# Substitutions in a minibinder for a SnoaL-like domain-containing protein

Our target was a SnoaL-like domain-containing protein from Microvirga.

Target sequence: MGDPAEVRDQVLQALERFESLVAARDPALLSEFAEEADIRLVGSEASEVATGLTEVDALVHRFFGLPVQIRWEWRSRDVSFVGDIAWLFAQGEAVLSGEGTEQRVPYRMTGVLERRRNTWRWRHFHGSEPIADR

Starting binder: NNAFEPFLEEDADASFKLFIAFKFAKREAKKLGSKEEAEKLKKELEEAFKKIAKGDKELEKKYEEYLEEFEEFIEEIFN

Predicted structure:
Amino acid sequence: MGDPAEVRDQVLQALERFESLVAARDPALLSEFAEEADIRLVGSEASEVATGLTEVDALVHRFFGLPVQIRWEWRSRDVSFVGDIAWLFAQGEAVLSGEGTEQRVPYRMTGVLERRRNTWRWRHFHGSEPIADR
Amino acid sequence: NNAFEPFLEEDADASFKLFIAFKFAKREAKKLGSKEEAEKLKKELEEAFKKIAKGDKELEKKYEEYLEEFEEFIEEIFN
């Protein structure tokens, strides 16, 4: 059991680290995932499903090769937890930027994180880009 | 009337503009009601790509890949 506010802060710090590493195109991003065979990174496109560290590493490098820097601006970030497992639901926009310009797309993210020895690491990161309803 | 005119006027790197136009095109295609509309969008995208690339062969190689992926995408969603 943990203080809910403390767990929320810790999970949000893990998200901030993840975001910083993505924006920097820093391969240390892989170390933010749990060392487990069933971790998963899922992007918005049909082919963007990676399971396990090897596939996650490959997908991360594909994202780093895109001609955009990727960051996020969240309107909401909801954290829940049971013991050492937390899940996060975030909504907002992905911000895709180049030199002096940017484009925004709607974005949702569901994450599952696990705490081991006071360190939260990702077991699941699934992002999607919703299309406007009728 | 080209759906991609705003992207042509941005002061931004050409690789960025190609990628963003391609991404925008896929998102717009999902809103269309027919393959015919999506093929028209593809033609507008190709025209925009040519203006962005300005004959640069590396950029042309890249956008030809995007156009092939776009055709596969619209075949999938309008099958």

Every structure and outcome here came from computational prediction, and none was measured.

## Glutamate 10 to leucine, alanine 12 to glutamate, lysine 23 to glutamate

Against the starting binder, this design computed as strongly negative for binding, with no reliable pose. Binder Lys23 had touched target Leu96 and Val105 and formed a salt bridge with Glu129. Reversing its charge plausibly introduced repulsion, though we could not separate the substitutions.

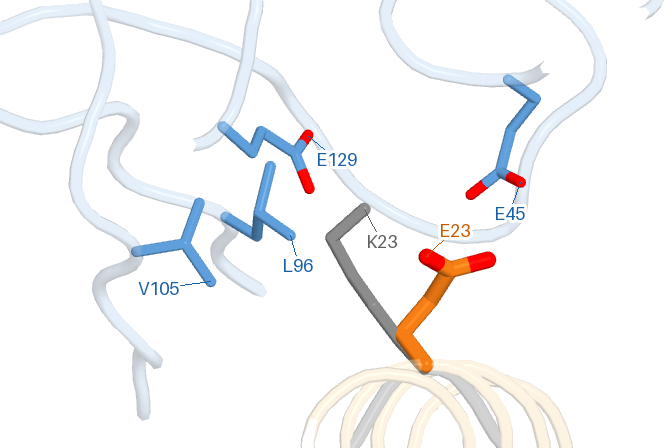
Lysine 23 (gray) to glutamate (orange), overlaid on the earlier pose, with target Leu96, Val105 and Glu129 (blue). Each close-up shows one of several predicted models, with close polar atoms joined by dashes; the description keeps to bonds found in a majority of the models.

## Alanine 12 to asparagine, lysine 26 to arginine, lysine 31 to proline

The predicted interface became far weaker, and the binder's placement uncertain. Its Lys26 had paired with target Glu45, and its Lys31 had rested on target Ile131. Proline lacks a backbone amide hydrogen and may have disturbed helix 2, which carried both lysines.

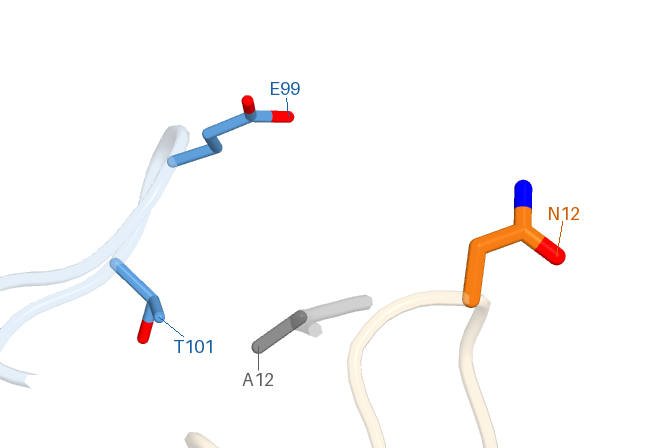
Alanine 12 to asparagine, overlaid on the earlier pose, with target Glu99 and Thr101.

## Glutamate 10 to glutamine, alanine 12 to leucine, lysine 23 to arginine

Predicted affinity fell sharply, and no dependable complex emerged. Arginine preserved the positive charge suited to target Glu129, so charge alone seemed insufficient. Added bulk there or beside target Thr101 may have mattered, as may altering binder Glu10, which had hydrogen-bonded to target Gln103.

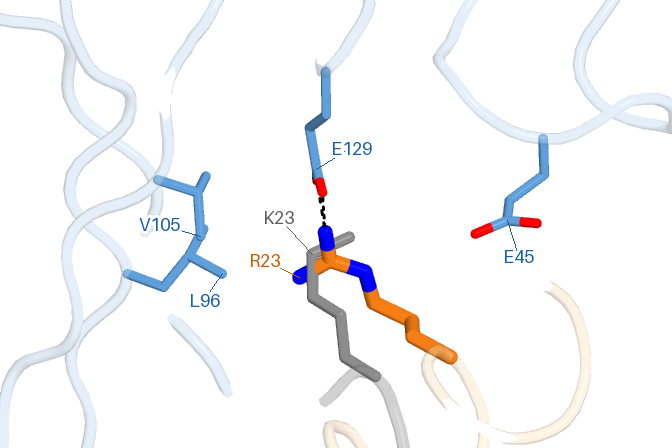
Lysine 23 to arginine, with target Leu96, Val105 and Glu129.

## Glutamate 10 to aspartate, phenylalanine 16 to tryptophan, isoleucine 20 to alanine

Our calculations indicated that this design strongly disfavored complex formation, leaving the pose unresolved. Binder Phe16 had nestled against target Val68, Ser97, Gly98 and Thr101, and binder Ile20 against target Leu96 and Gln103. Tryptophan may have crowded the first patch while alanine underfilled the second.

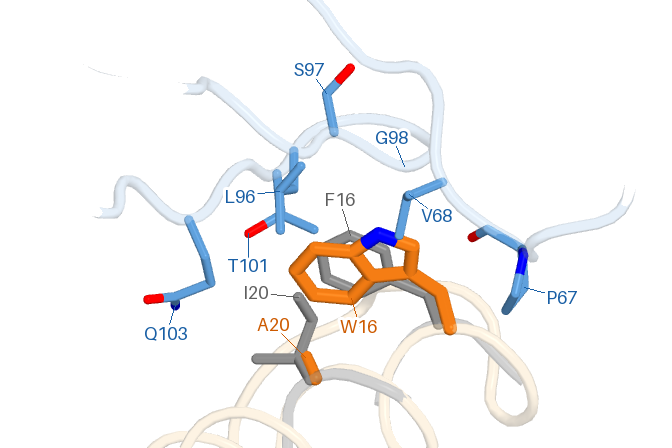
Phenylalanine 16 to tryptophan and isoleucine 20 to alanine, overlaid on the earlier pose, with target Val68, Leu96 and Gly98.

## Aspartate 11 to leucine, phenylalanine 16 to leucine, arginine 27 to threonine

The computed effect on binding was heavily negative, without a credible placement. Binder Arg27 had formed a salt bridge with target Glu129 and hydrogen bonds to the backbone of Glu129 and Pro130. Threonine probably could not reach them, and leucine lacked the flat face of binder Phe16.

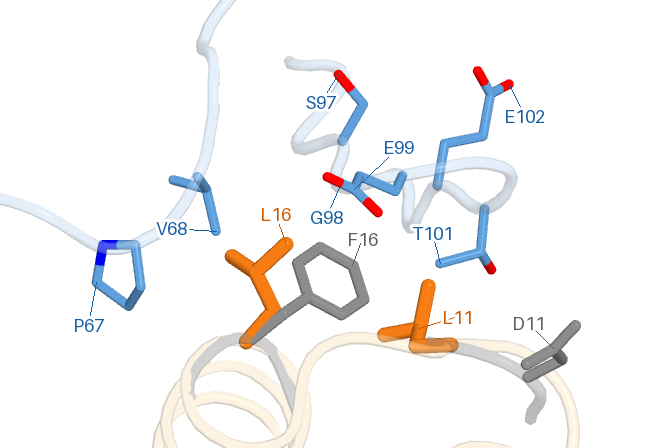
Phenylalanine 16 and aspartate 11 to leucine, overlaid on the earlier pose, with target Val68, Glu99 and Thr101.

## Proline 6 to lysine, aspartate 13 to serine, serine 15 to alanine

The modelled interface became stronger, making this design the running best. Binder Ser13 gained a backbone hydrogen bond with target Glu99, and removing a negative charge near that glutamate may have helped. Binder Lys6 made no lasting contact, Ala15 only grazed target Pro67, and binder Ala12 lost its packing against target Thr101.

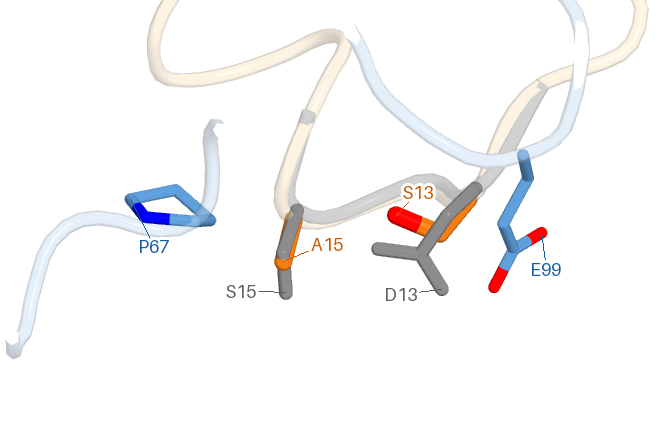
Serine 15 to alanine and aspartate 13 to serine, with target Pro67 and Glu99.

## Serine 13 to arginine, isoleucine 20 to leucine, arginine 27 to tryptophan

Expected affinity dropped far below the running best, with no trustworthy pose. Tryptophan could not reproduce binder Arg27's salt bridge to target Glu129, one possible cause. The other substitutions may have disturbed contacts with target Glu99 and Leu96.

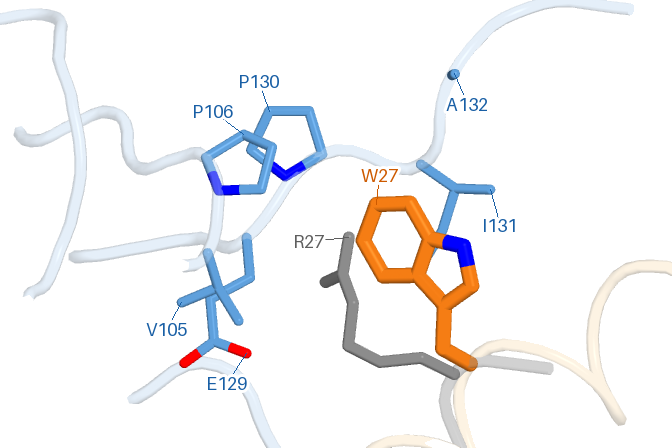
Arginine 27 to tryptophan, overlaid on the earlier pose, with target Glu129, Pro130 and Ile131.

## Aspartate 11 to asparagine, lysine 30 to glutamine

In our calculations, this pair disfavored complex formation. Binder Gln30 still lay against target Ile131, while binder position 11 lost its glancing contact with target Glu99 and Thr101. Binder Ser13 even gained packing against target Glu99, so the contacts did not readily explain the decline.

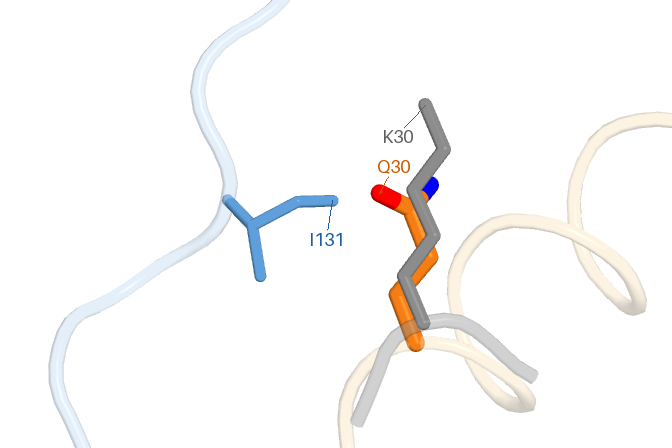
Lysine 30 to glutamine, with target Ile131.

## Serine 13 to phenylalanine, arginine 27 to glutamate, lysine 31 to tyrosine

This design computed as very unfavorable for binding and could not be placed reliably. Glutamate replacing binder Arg27 probably repelled target Glu129. The new aromatics also replaced residues that had made backbone hydrogen bonds with target Glu99 and Arg134.

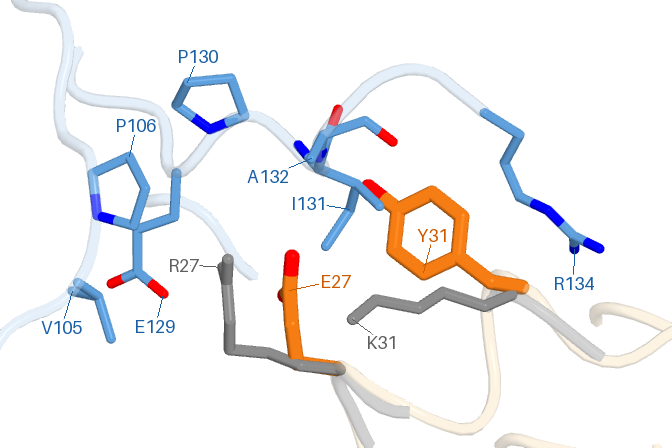
Arginine 27 to glutamate and lysine 31 to tyrosine, overlaid on the earlier pose, with target Glu129, Ile131 and Arg134.

## Phenylalanine 16 to methionine, lysine 30 to proline, glutamate 76 to methionine

The predicted interface became much weaker, and the binder shifted. Its Met16 reached target Pro67 and Glu99 but lost Ser97 and Thr101. Despite new contacts elsewhere, binder Ile20 and Lys23 both left target Leu96. Losing the ring or putting proline into helix 2 could have caused the movement.

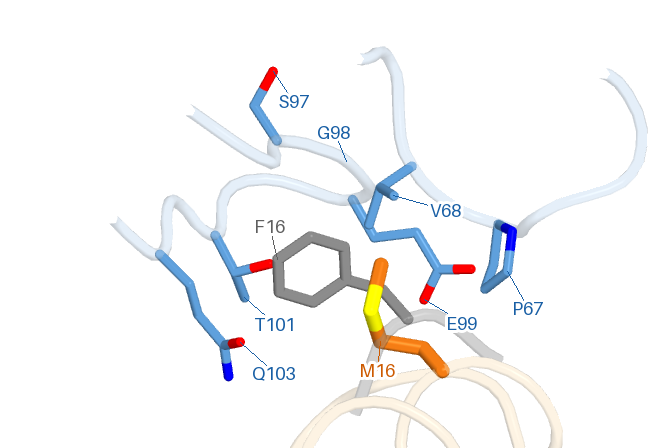
Phenylalanine 16 to methionine, with target Pro67, Val68, Gly98 and Glu99.

## Aspartate 11 to histidine, phenylalanine 16 to glutamine

Computed affinity was greatly reduced, with no convincing pose. Binder Asp11 had only brushed the target, so the likelier cause was polar, flexible glutamine replacing the ring that had covered target Val68 and Gly98.

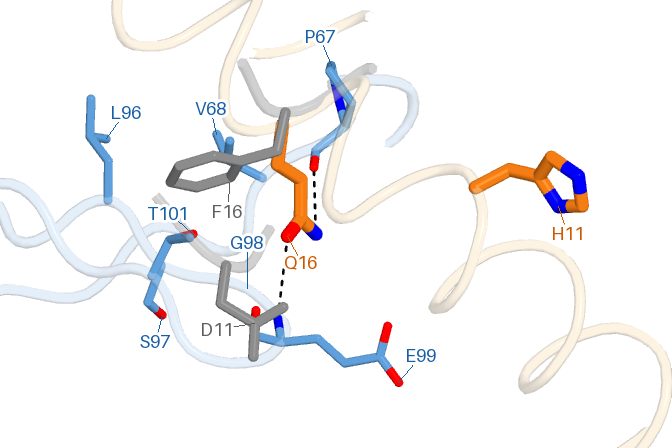
Phenylalanine 16 to glutamine and aspartate 11 to histidine, with target Val68, Gly98 and Thr101.

## Phenylalanine 7 to tyrosine, lysine 30 to glutamine

Our calculations indicated that this pair favored complex formation, and it became the running best. Binder Tyr7 still met target Gln103, and binder Gln30 target Ile131, so the contacts left the gain unexplained. Gln30 had now accompanied both a loss and a gain, suggesting that its partner substitutions made the difference.

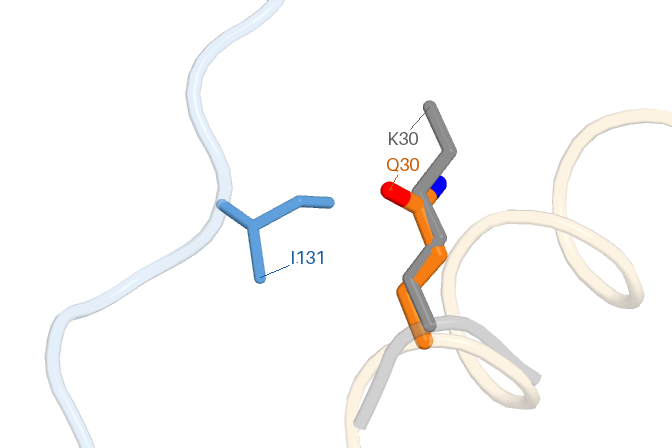
Lysine 30 to glutamine, with target Ile131.

## Alanine 12 to valine, phenylalanine 16 to tyrosine, phenylalanine 19 to leucine

Against the running best, computed binding was far poorer and the pose indeterminate. Even an added hydroxyl may have been too much at binder position 16. Alternatively, leucine may have covered target Leu66, Pro67 and Val68 less well than binder Phe19 had.

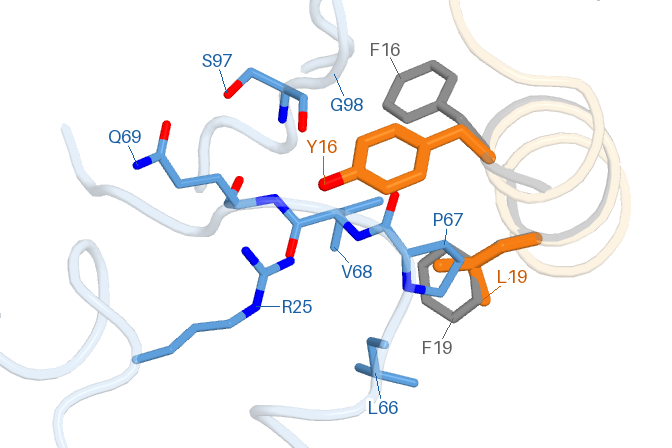
Phenylalanine 16 to tyrosine and phenylalanine 19 to leucine, overlaid on the earlier pose, with target Leu66, Pro67 and Val68.

## Glutamate 10 to leucine, leucine 18 to methionine, phenylalanine 24 to methionine

The modelled interface grew stronger, giving a new running best. Binder Leu10 gave up a hydrogen bond to target Gln103, and binder Met24 left that residue while staying on target Val105. Binder Phe16 now reached target Gln103, perhaps reflecting a closer fit, while binder Met18 made no stable contact. Leucine 10 had also appeared in the first design, which pointed to the other substitutions for that loss.

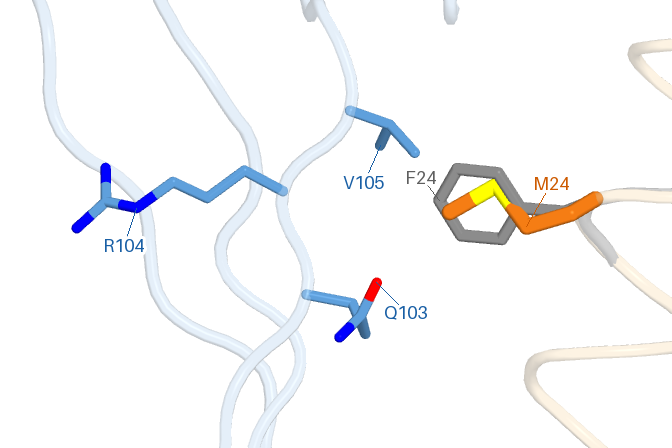
Phenylalanine 24 to methionine, with target Gln103 and Val105.

## Phenylalanine 19 to tyrosine, phenylalanine 22 to leucine

Predicted affinity was essentially unchanged, and the running best stood. Binder Tyr19 kept the ring's contacts with target Leu66, Pro67 and Val68, suggesting room for a hydroxyl. Binder position 22 had no persistent contact before or after.

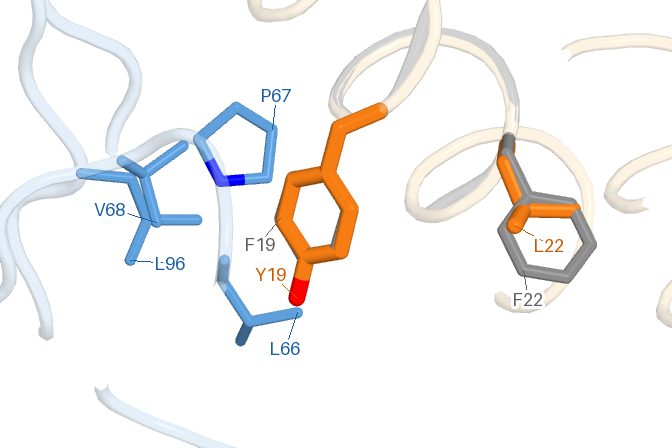
Phenylalanine 19 to tyrosine and phenylalanine 22 to leucine, with target Leu66, Pro67 and Val68.

## Aspartate 11 to asparagine, glutamate 60 to glutamine, glutamate 68 to lysine

By our calculations, this design disfavored complex formation. Binder Asn11 gained a backbone hydrogen bond with target Thr101, but binder Phe16 lost target Gln103 as binder Met24 regained it. Binder positions 60 and 68, in helix 4, made no consistent contact. Both designs carrying Asn11 had declined, which implicated it without isolating it.

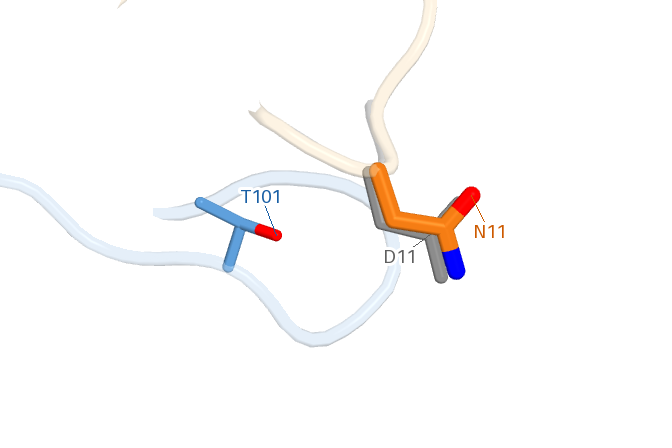
Aspartate 11 to asparagine, with target Thr101.

## What the predictions favored

The overall best carried Lys6, Tyr7, Leu10, Ser13, Ala15, Met18, Met24 and Gln30. It was predicted to bind far better than the start, with a confidently modelled interface.

Final binder: NNAFEKYLELDASAAFKMFIAFKMAKREAQKLGSKEEAEKLKKELEEAFKKIAKGDKELEKKYEEYLEEFEEFIEEIFN

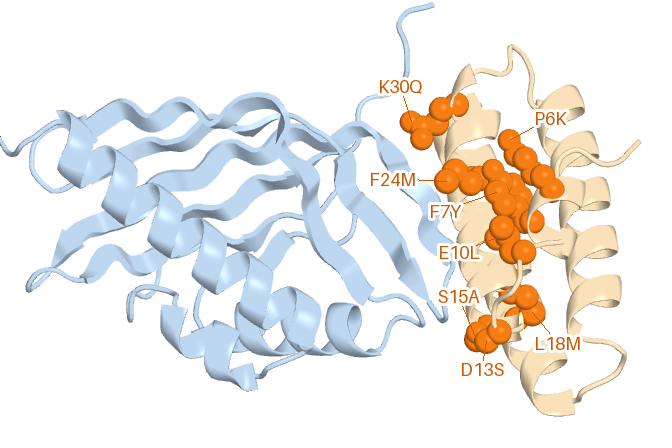
The final complex, with the target pale blue, the binder pale orange and substituted side chains as orange spheres.

Gains came from grouped substitutions around a preserved core on helix 2. There the predictions favored hydrophobic packing: binder Phe16 against target Val68 and the stretch around Gly98, phenylalanine or tyrosine at binder position 19 over target Leu66 to Val68, and binder Ile20 and Met24 on target Leu96 and Val105, respectively.

Further along, they favored long, positive side chains: binder Lys23 and Lys26 paired with target Glu129 and Glu45, respectively, and binder Arg27 hydrogen-bonded to the target backbone at Glu129 and Pro130. Binder Gln30 and Lys31 covered target Ile131.

Although no substitution was tested alone, the predictions argued against replacing the binder's Phe16, Ile20, Lys23 or Arg27, putting asparagine at position 11, or introducing proline into helix 2.